Researcher: The target is acyl carrier protein from Pseudomonadota, and the binder is a nanobody.

Target sequence: MSDTPIRDTVLRALGEAVPDADVGHLDPDRRLRDQLDYFDSIDFLNFVEGLHKAFNLDIPERDYPQLATLAGCIDYLQTRLAAR

Starting nanobody: QVQLVESGGGSVQAGGSLRLSCAASGSTSSIHIVGWFRQAPGKEREGVAALNVGSLRTYYANSVKGRFTVSLDNAKNTVYLQMNSLKPEDTALYYCAAEVDKDRIGSFESLFDYWGQGTQVTVSA

This is the structural model for those sequences.
């Protein structure tokens, strides 16, 4: 199981998109926007761009709802990476 | 209610520059993000750049990074898109859009509540 590298990479991308965020205490099942002081549409887009770069993976806009939680991000990325 | 009017479009040769303006009126204090989108013939509309008007944080699509710059003039309630090193692939109808509801999740286009009518940019080889 390689969840830890995916999780670490997701958290790094999130911290880069929102430099002041405390990414160390996220509830994986709550929405990212509900746990961060500031997480607007710009932050989300920069986060997705960070994931695109880190995983060399195109993330179509129709899939964005699957990225609302940390657990969702990990599950989505696991699925997409396994299929390539 | 917010009204957005784009201007500054036109025709240029490859390598040229244009600056687009997005003038906002109405309930402008409610605007959190202004975005620029474009739609080329036969293609889906795509996000190009965006700016949070308070924090000044920005987003750029990979295809325009380093060539386009978004900026704000608060005194004029106007957001600009400076487009440098233009390529024929940048030919499109360019729209500005405003987001007033921070809680929405969805496609980039669906995050924006108000839209301008667009301004044409044509880049010839």

Where do they meet?

Modeller: On a largely helical surface, where target Ile42 and Leu45 lie among polar Ser41 and Asn46 and acidic Asp40, Asp43 and Glu49. Target Arg33 and Glu61 also take part. Every structure and outcome here is computed, and none is measured. Numbering runs sequentially along each chain, without an antibody scheme.

Researcher: What does Ser55Thr do in the nanobody's CDR2?

Modeller: It is predicted to be harmless, with no gain. Neither side chain has a steady partner, which may explain the tolerance, although binder Asp103 loses a backbone hydrogen bond to target Arg33. The starting sequence remains the working design.

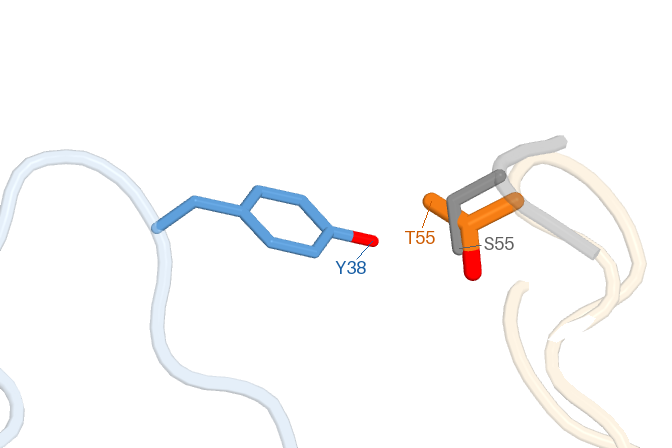
Ser55Thr near target Tyr38, with the old side chain gray, the new one orange and target residues blue. These views use one predicted model apiece and draw its polar contacts as dashes; the text counts only contacts that most of the models share.

Researcher: And Tyr59Asp, in the same loop?

Modeller: That is predicted to be harmful, so Tyr59 stays. Its ring rests on target Ile42 and Leu45, whereas the variant cannot be placed reliably. A small, charged side chain probably suits that hydrophobic patch poorly.

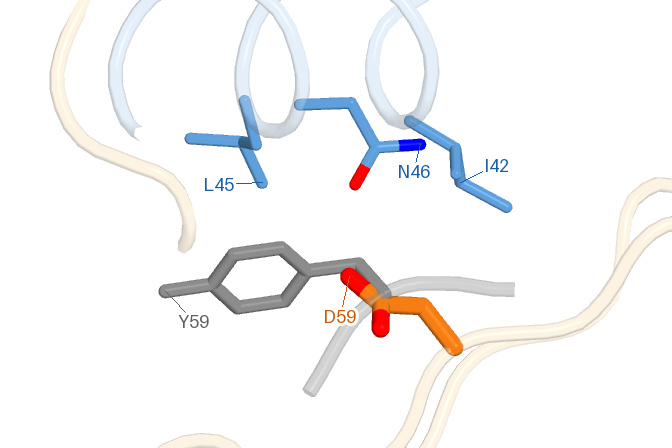
Tyr59Asp with target Ile42, Leu45 and Asn46.

Researcher: What about Arg57Phe/Thr58Ser/Tyr59Glu, all in CDR2?

Modeller: Harmful in the prediction, and dropped. Besides the tyrosine's packing, the original loop pairs Arg57 with target Asp43 and links Thr58 to target Asn46 by a backbone hydrogen bond. The variant has no dependable pose. A more negative loop may disfavor this acidic surface, but no single change can be blamed.

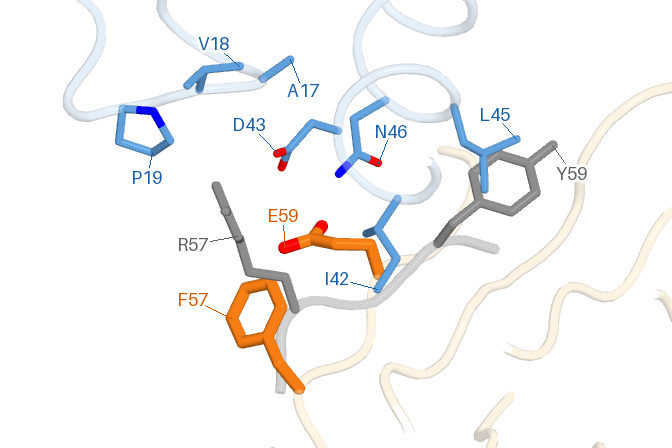
Arg57Phe and Tyr59Glu with target residues including Ile42, Asp43 and Leu45.

Researcher: How does Glu99His fare in CDR3?

Modeller: It is predicted to be harmful and is not kept. Glu99 hydrogen-bonds to target Ser41; with histidine, the binding arrangement is uncertain. The ring may be unable to meet that hydroxyl as the flexible glutamate does.

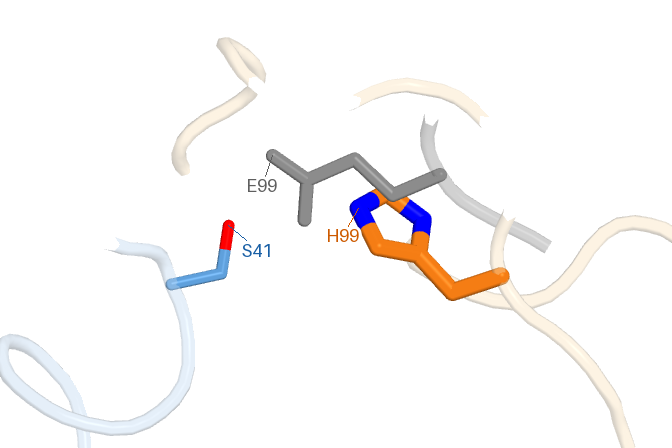
Glu99His beside target Ser41.

Researcher: And Ser107Phe, further along CDR3?

Modeller: The prediction is neutral, so serine stays. It sits against target Glu61, which phenylalanine only grazes. Binder His32 gains packing on target Asp40 while Glu99 loses its bond to target Ser41, possibly an even trade.

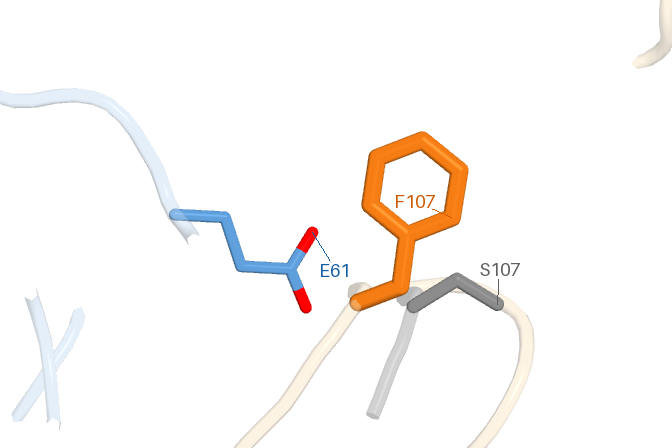
Ser107Phe near target Glu61, with the old binder overlaid on the new pose.

Researcher: What happens with Ile105Thr in that loop?

Modeller: It is predicted to be helpful and enters the working design. Isoleucine lies against target Arg33, while threonine just brushes target Arg31. The pose shifts: framework Glu44 and Arg45 form salt bridges with target Arg62 and Glu61, respectively. Binder Tyr59 gains target Asn46, and Phe108 leaves target Leu45. The benefit plausibly comes from this repositioning.

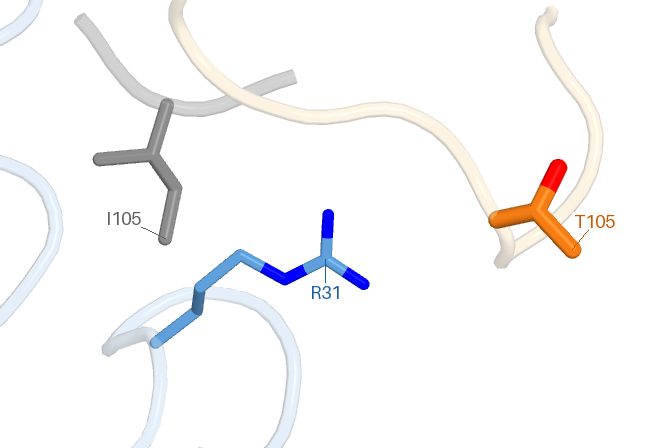
Ile105Thr near target Arg31, with the old binder overlaid on the new pose.

Researcher: What about Phe108Tyr, also in CDR3?

Modeller: Predicted to be helpful, it is carried forward. In the shifted pose, phenylalanine contacts target Phe39, Phe44 and Ala68, whereas tyrosine merely skims target Arg33. The gain may lie elsewhere: binder Arg45 adds a hydrogen bond between its backbone and that of target Glu61, and Arg57 adds a salt bridge to target Asp40 and packing against target Ile42.

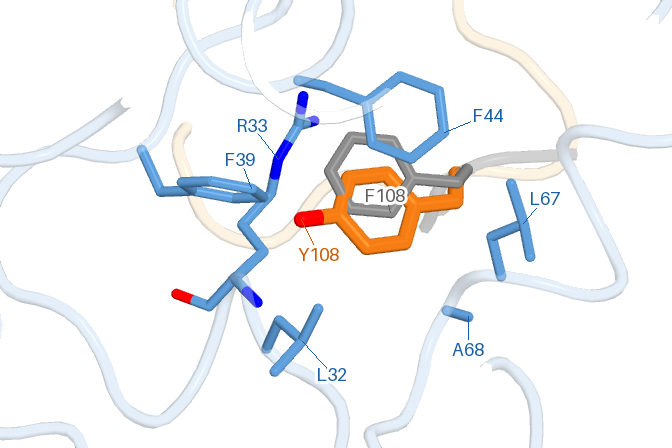
Phe108Tyr with target residues including Arg33, Phe39, Phe44 and Ala68.

Researcher: And Thr105Ile, restoring the isoleucine?

Modeller: The reversal is predicted to be harmful, so threonine stays. Its light touch on target Arg31 disappears, as do the new Arg45 backbone bond, the Arg57 bridge to target Asp40 and binder Trp115's packing on target Glu61. New hydrogen bonds from CDR2 to target Tyr38 and Ala17 apparently do not compensate.

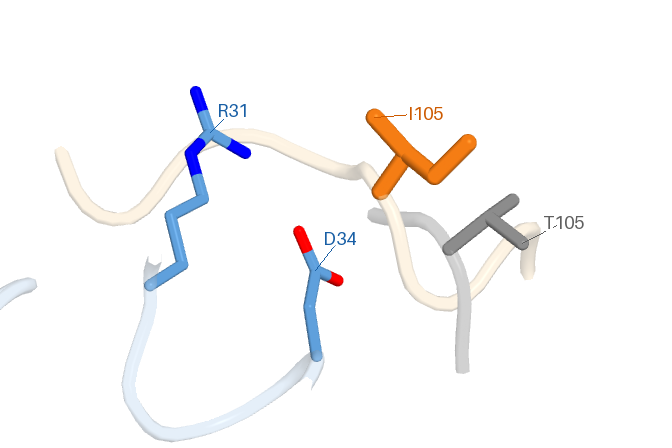
Thr105Ile with target Arg31 and Asp34.

Researcher: What does Ile33Arg/Arg57Glu/Thr58Trp do across CDR1 and CDR2?

Modeller: It is predicted to be very harmful and is discarded. In the working design, Ile33 covers target Asp40, Ser41 and Ile42, Arg57 bridges target Asp40 and Asp43, and Thr58 bonds to target Asn46. No reliable pose remains. Glutamate facing those aspartates would likely be repelled, though its effect is not isolated.

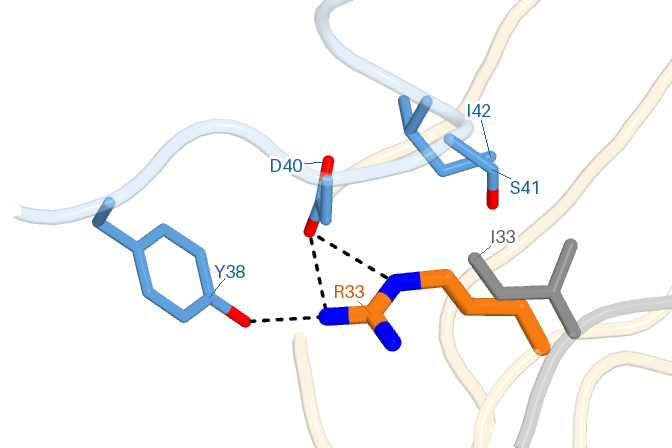
Ile33Arg with target Tyr38, Asp40, Ser41 and Ile42.

Researcher: And Lys102Pro in CDR3?

Modeller: A harmful change by prediction, and not kept. Lysine has no steady partner, and proline scarcely reaches target Tyr38. Binder Leu111 gains target Leu45, but the Arg45 backbone bond and Trp115 packing at target Glu61 are lost. Proline may constrain the loop unfavorably.

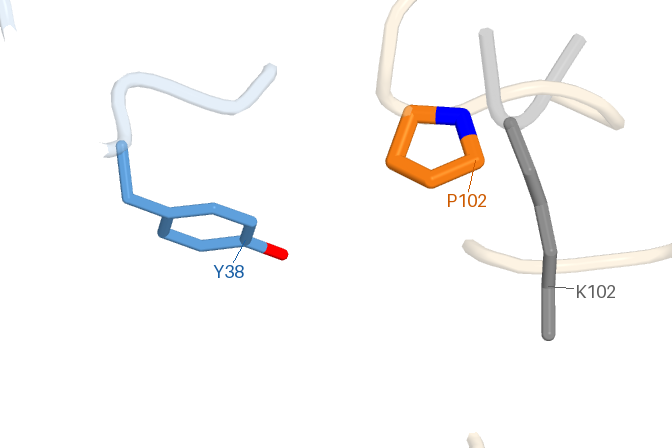
Lys102Pro near target Tyr38.

Researcher: How about Ser110Gly, in the same loop?

Modeller: This one is predicted to be helpful and joins the working design. Neither residue holds a steady target contact at this stage, so contacts do not explain it. Glycine's backbone freedom might let the loop settle better.

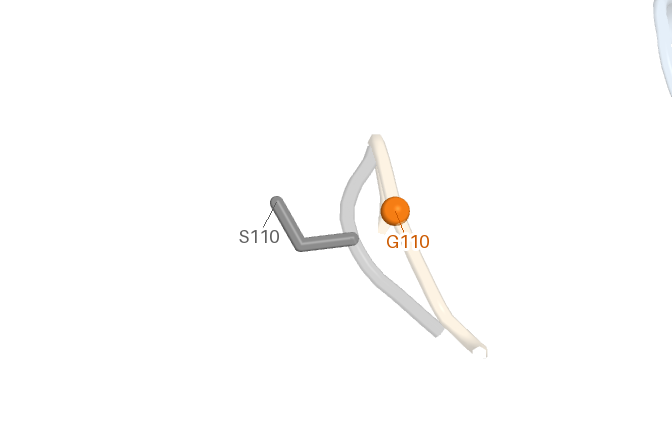
Ser110Gly, with no target residue close enough to draw.

Researcher: What does Asn52Ser do in CDR2?

Modeller: It is predicted to be harmless but no better, and Asn52 stays. A hydrogen bond to target Asp40 gives way to a faint contact with target Ile42, suggesting that the bond is dispensable.

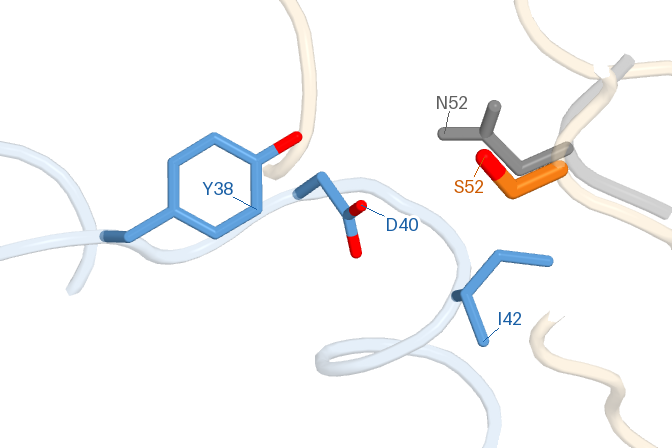
Asn52Ser with target Tyr38, Asp40 and Ile42.

Researcher: And Arg57His/Glu99Leu/Glu109Leu, spanning CDR2 and CDR3?

Modeller: Together they are predicted to be very harmful, and none is kept. They replace the arginine bridging target Asp40 and Asp43, the glutamate bonding to target Ser41, and the glutamate resting on target Pro65. The pose becomes uncertain. Lost polar pairing is a likely cause, but the changes cannot be separated.

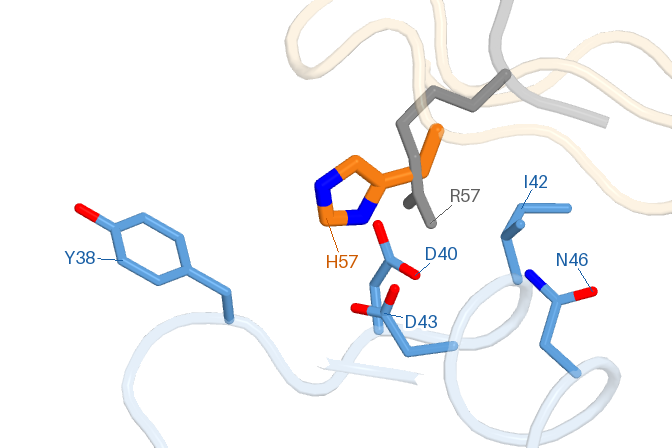
Arg57His with target residues including Asp40, Ile42 and Asp43.

Researcher: What about Glu109Gln alone?

Modeller: It makes little predicted difference, so glutamate stays. Glutamine has no steady target contact, which suggests that neither the packing on target Pro65 nor the charge is essential here.

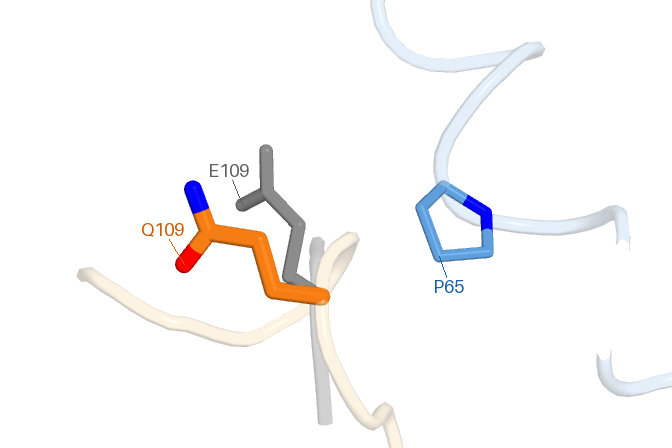
Glu109Gln near target Pro65.

Researcher: How does Leu51Met/Gly106Gln/Leu111Tyr fare, across CDR2 and CDR3?

Modeller: The set is predicted to be helpful and becomes part of the working design. Position 51 grazes target Ile42 either way, and position 106 moves its light contact from target Arg31 to Arg33. Position 111 gives up packing on target Phe44 and Tyr64 and just brushes Ser41. Binder Thr105 and Ser107 gain backbone hydrogen bonds to target Arg31 and Arg33, respectively. Those may explain the gain, but no one change earns the credit.

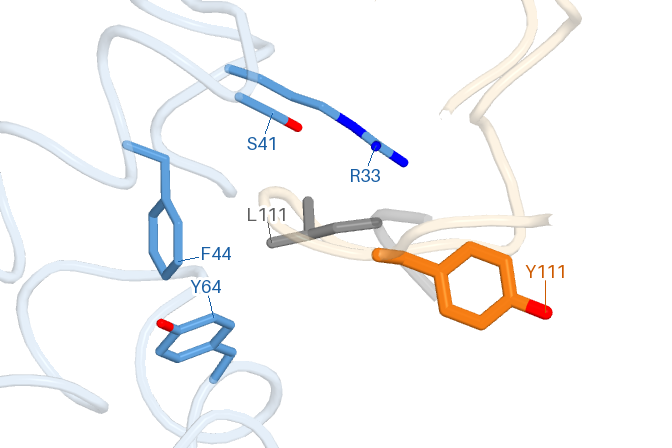
Leu111Tyr with target Arg33, Ser41, Phe44 and Tyr64.

Researcher: And Ser107Glu in CDR3?

Modeller: Harmless in the prediction, without benefit, so it is not adopted. Serine makes backbone hydrogen bonds to target Arg31 and Arg33. Glutamate keeps only the latter and, despite its charge, forms no salt bridge.

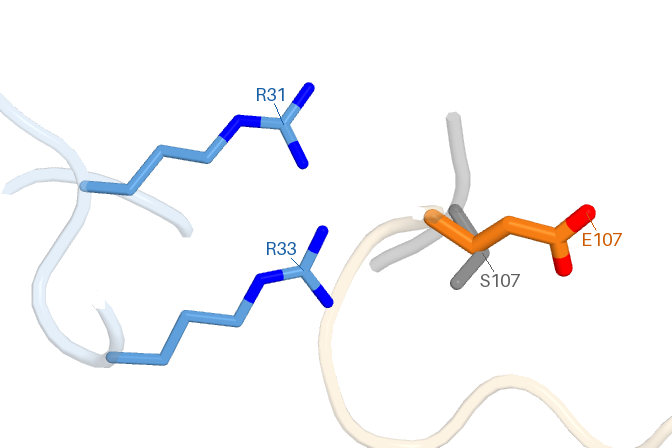
Ser107Glu with target Arg31 and Arg33.

Researcher: What does Phe112Val do in that loop?

Modeller: It is predicted to be neutral, and Phe112 stays. The smaller valine loses contact with target Leu45, while framework Phe37 gains packing on target Tyr64, perhaps offsetting the loss.

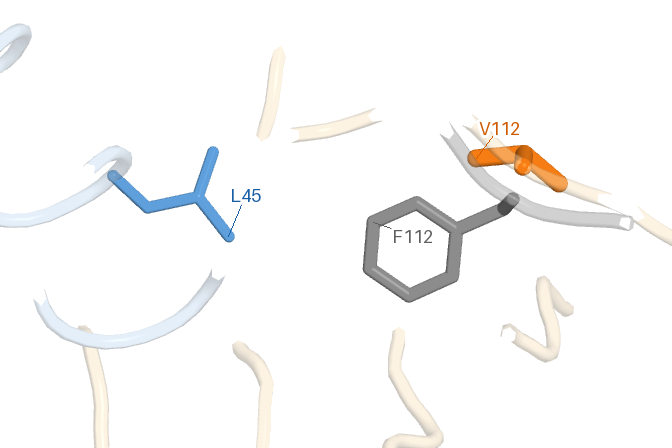
Phe112Val near target Leu45.

Researcher: Which design is best overall?

Modeller: The one carrying Leu51Met/Ile105Thr/Gly106Gln/Phe108Tyr/Ser110Gly/Leu111Tyr. It is predicted to be far better than the start, with a confidently modelled interface.

Final sequence: QVQLVESGGGSVQAGGSLRLSCAASGSTSSIHIVGWFRQAPGKEREGVAAMNVGSLRTYYANSVKGRFTVSLDNAKNTVYLQMNSLKPEDTALYYCAAEVDKDRTQSYEGYFDYWGQGTQVTVSA

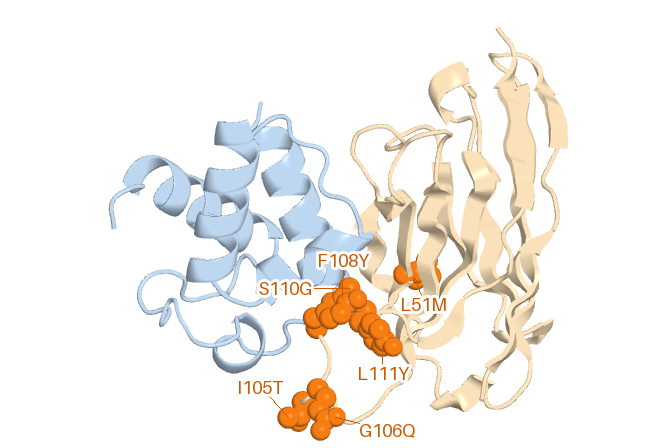
The final complex, with the target pale blue, the binder pale orange and side chains that differ from the start as orange spheres.

Researcher: So what does this target want from a binder?

Modeller: The predictions favor hydrophobic Ile33 over target Ile42, aromatic Tyr59 against target Leu45 and Asn46, positive Arg57 at target Asp40 and Asp43, and Glu99 accepting a hydrogen bond from target Ser41. Single changes support Tyr59 and Glu99; the case for Ile33 and Arg57 rests on contacts and combined changes. Framework Glu44 and Arg45 complement the charges of target Arg62 and Glu61.

In CDR3, they favor small, polar Thr105, flexible Gly110 and Tyr108, whose ring ends up against target Tyr64 and Pro65. The final loop makes backbone hydrogen bonds with target Arg31, Arg33 and Ser41, so its shape may matter as much as its side chains. Binder positions 52, 55, 107, 109 and 112 tolerate the single changes tried. The predictions disfavor an acid at 59, histidine at 99, proline at 102, isoleucine at 105 and every tested combination that replaces Arg57.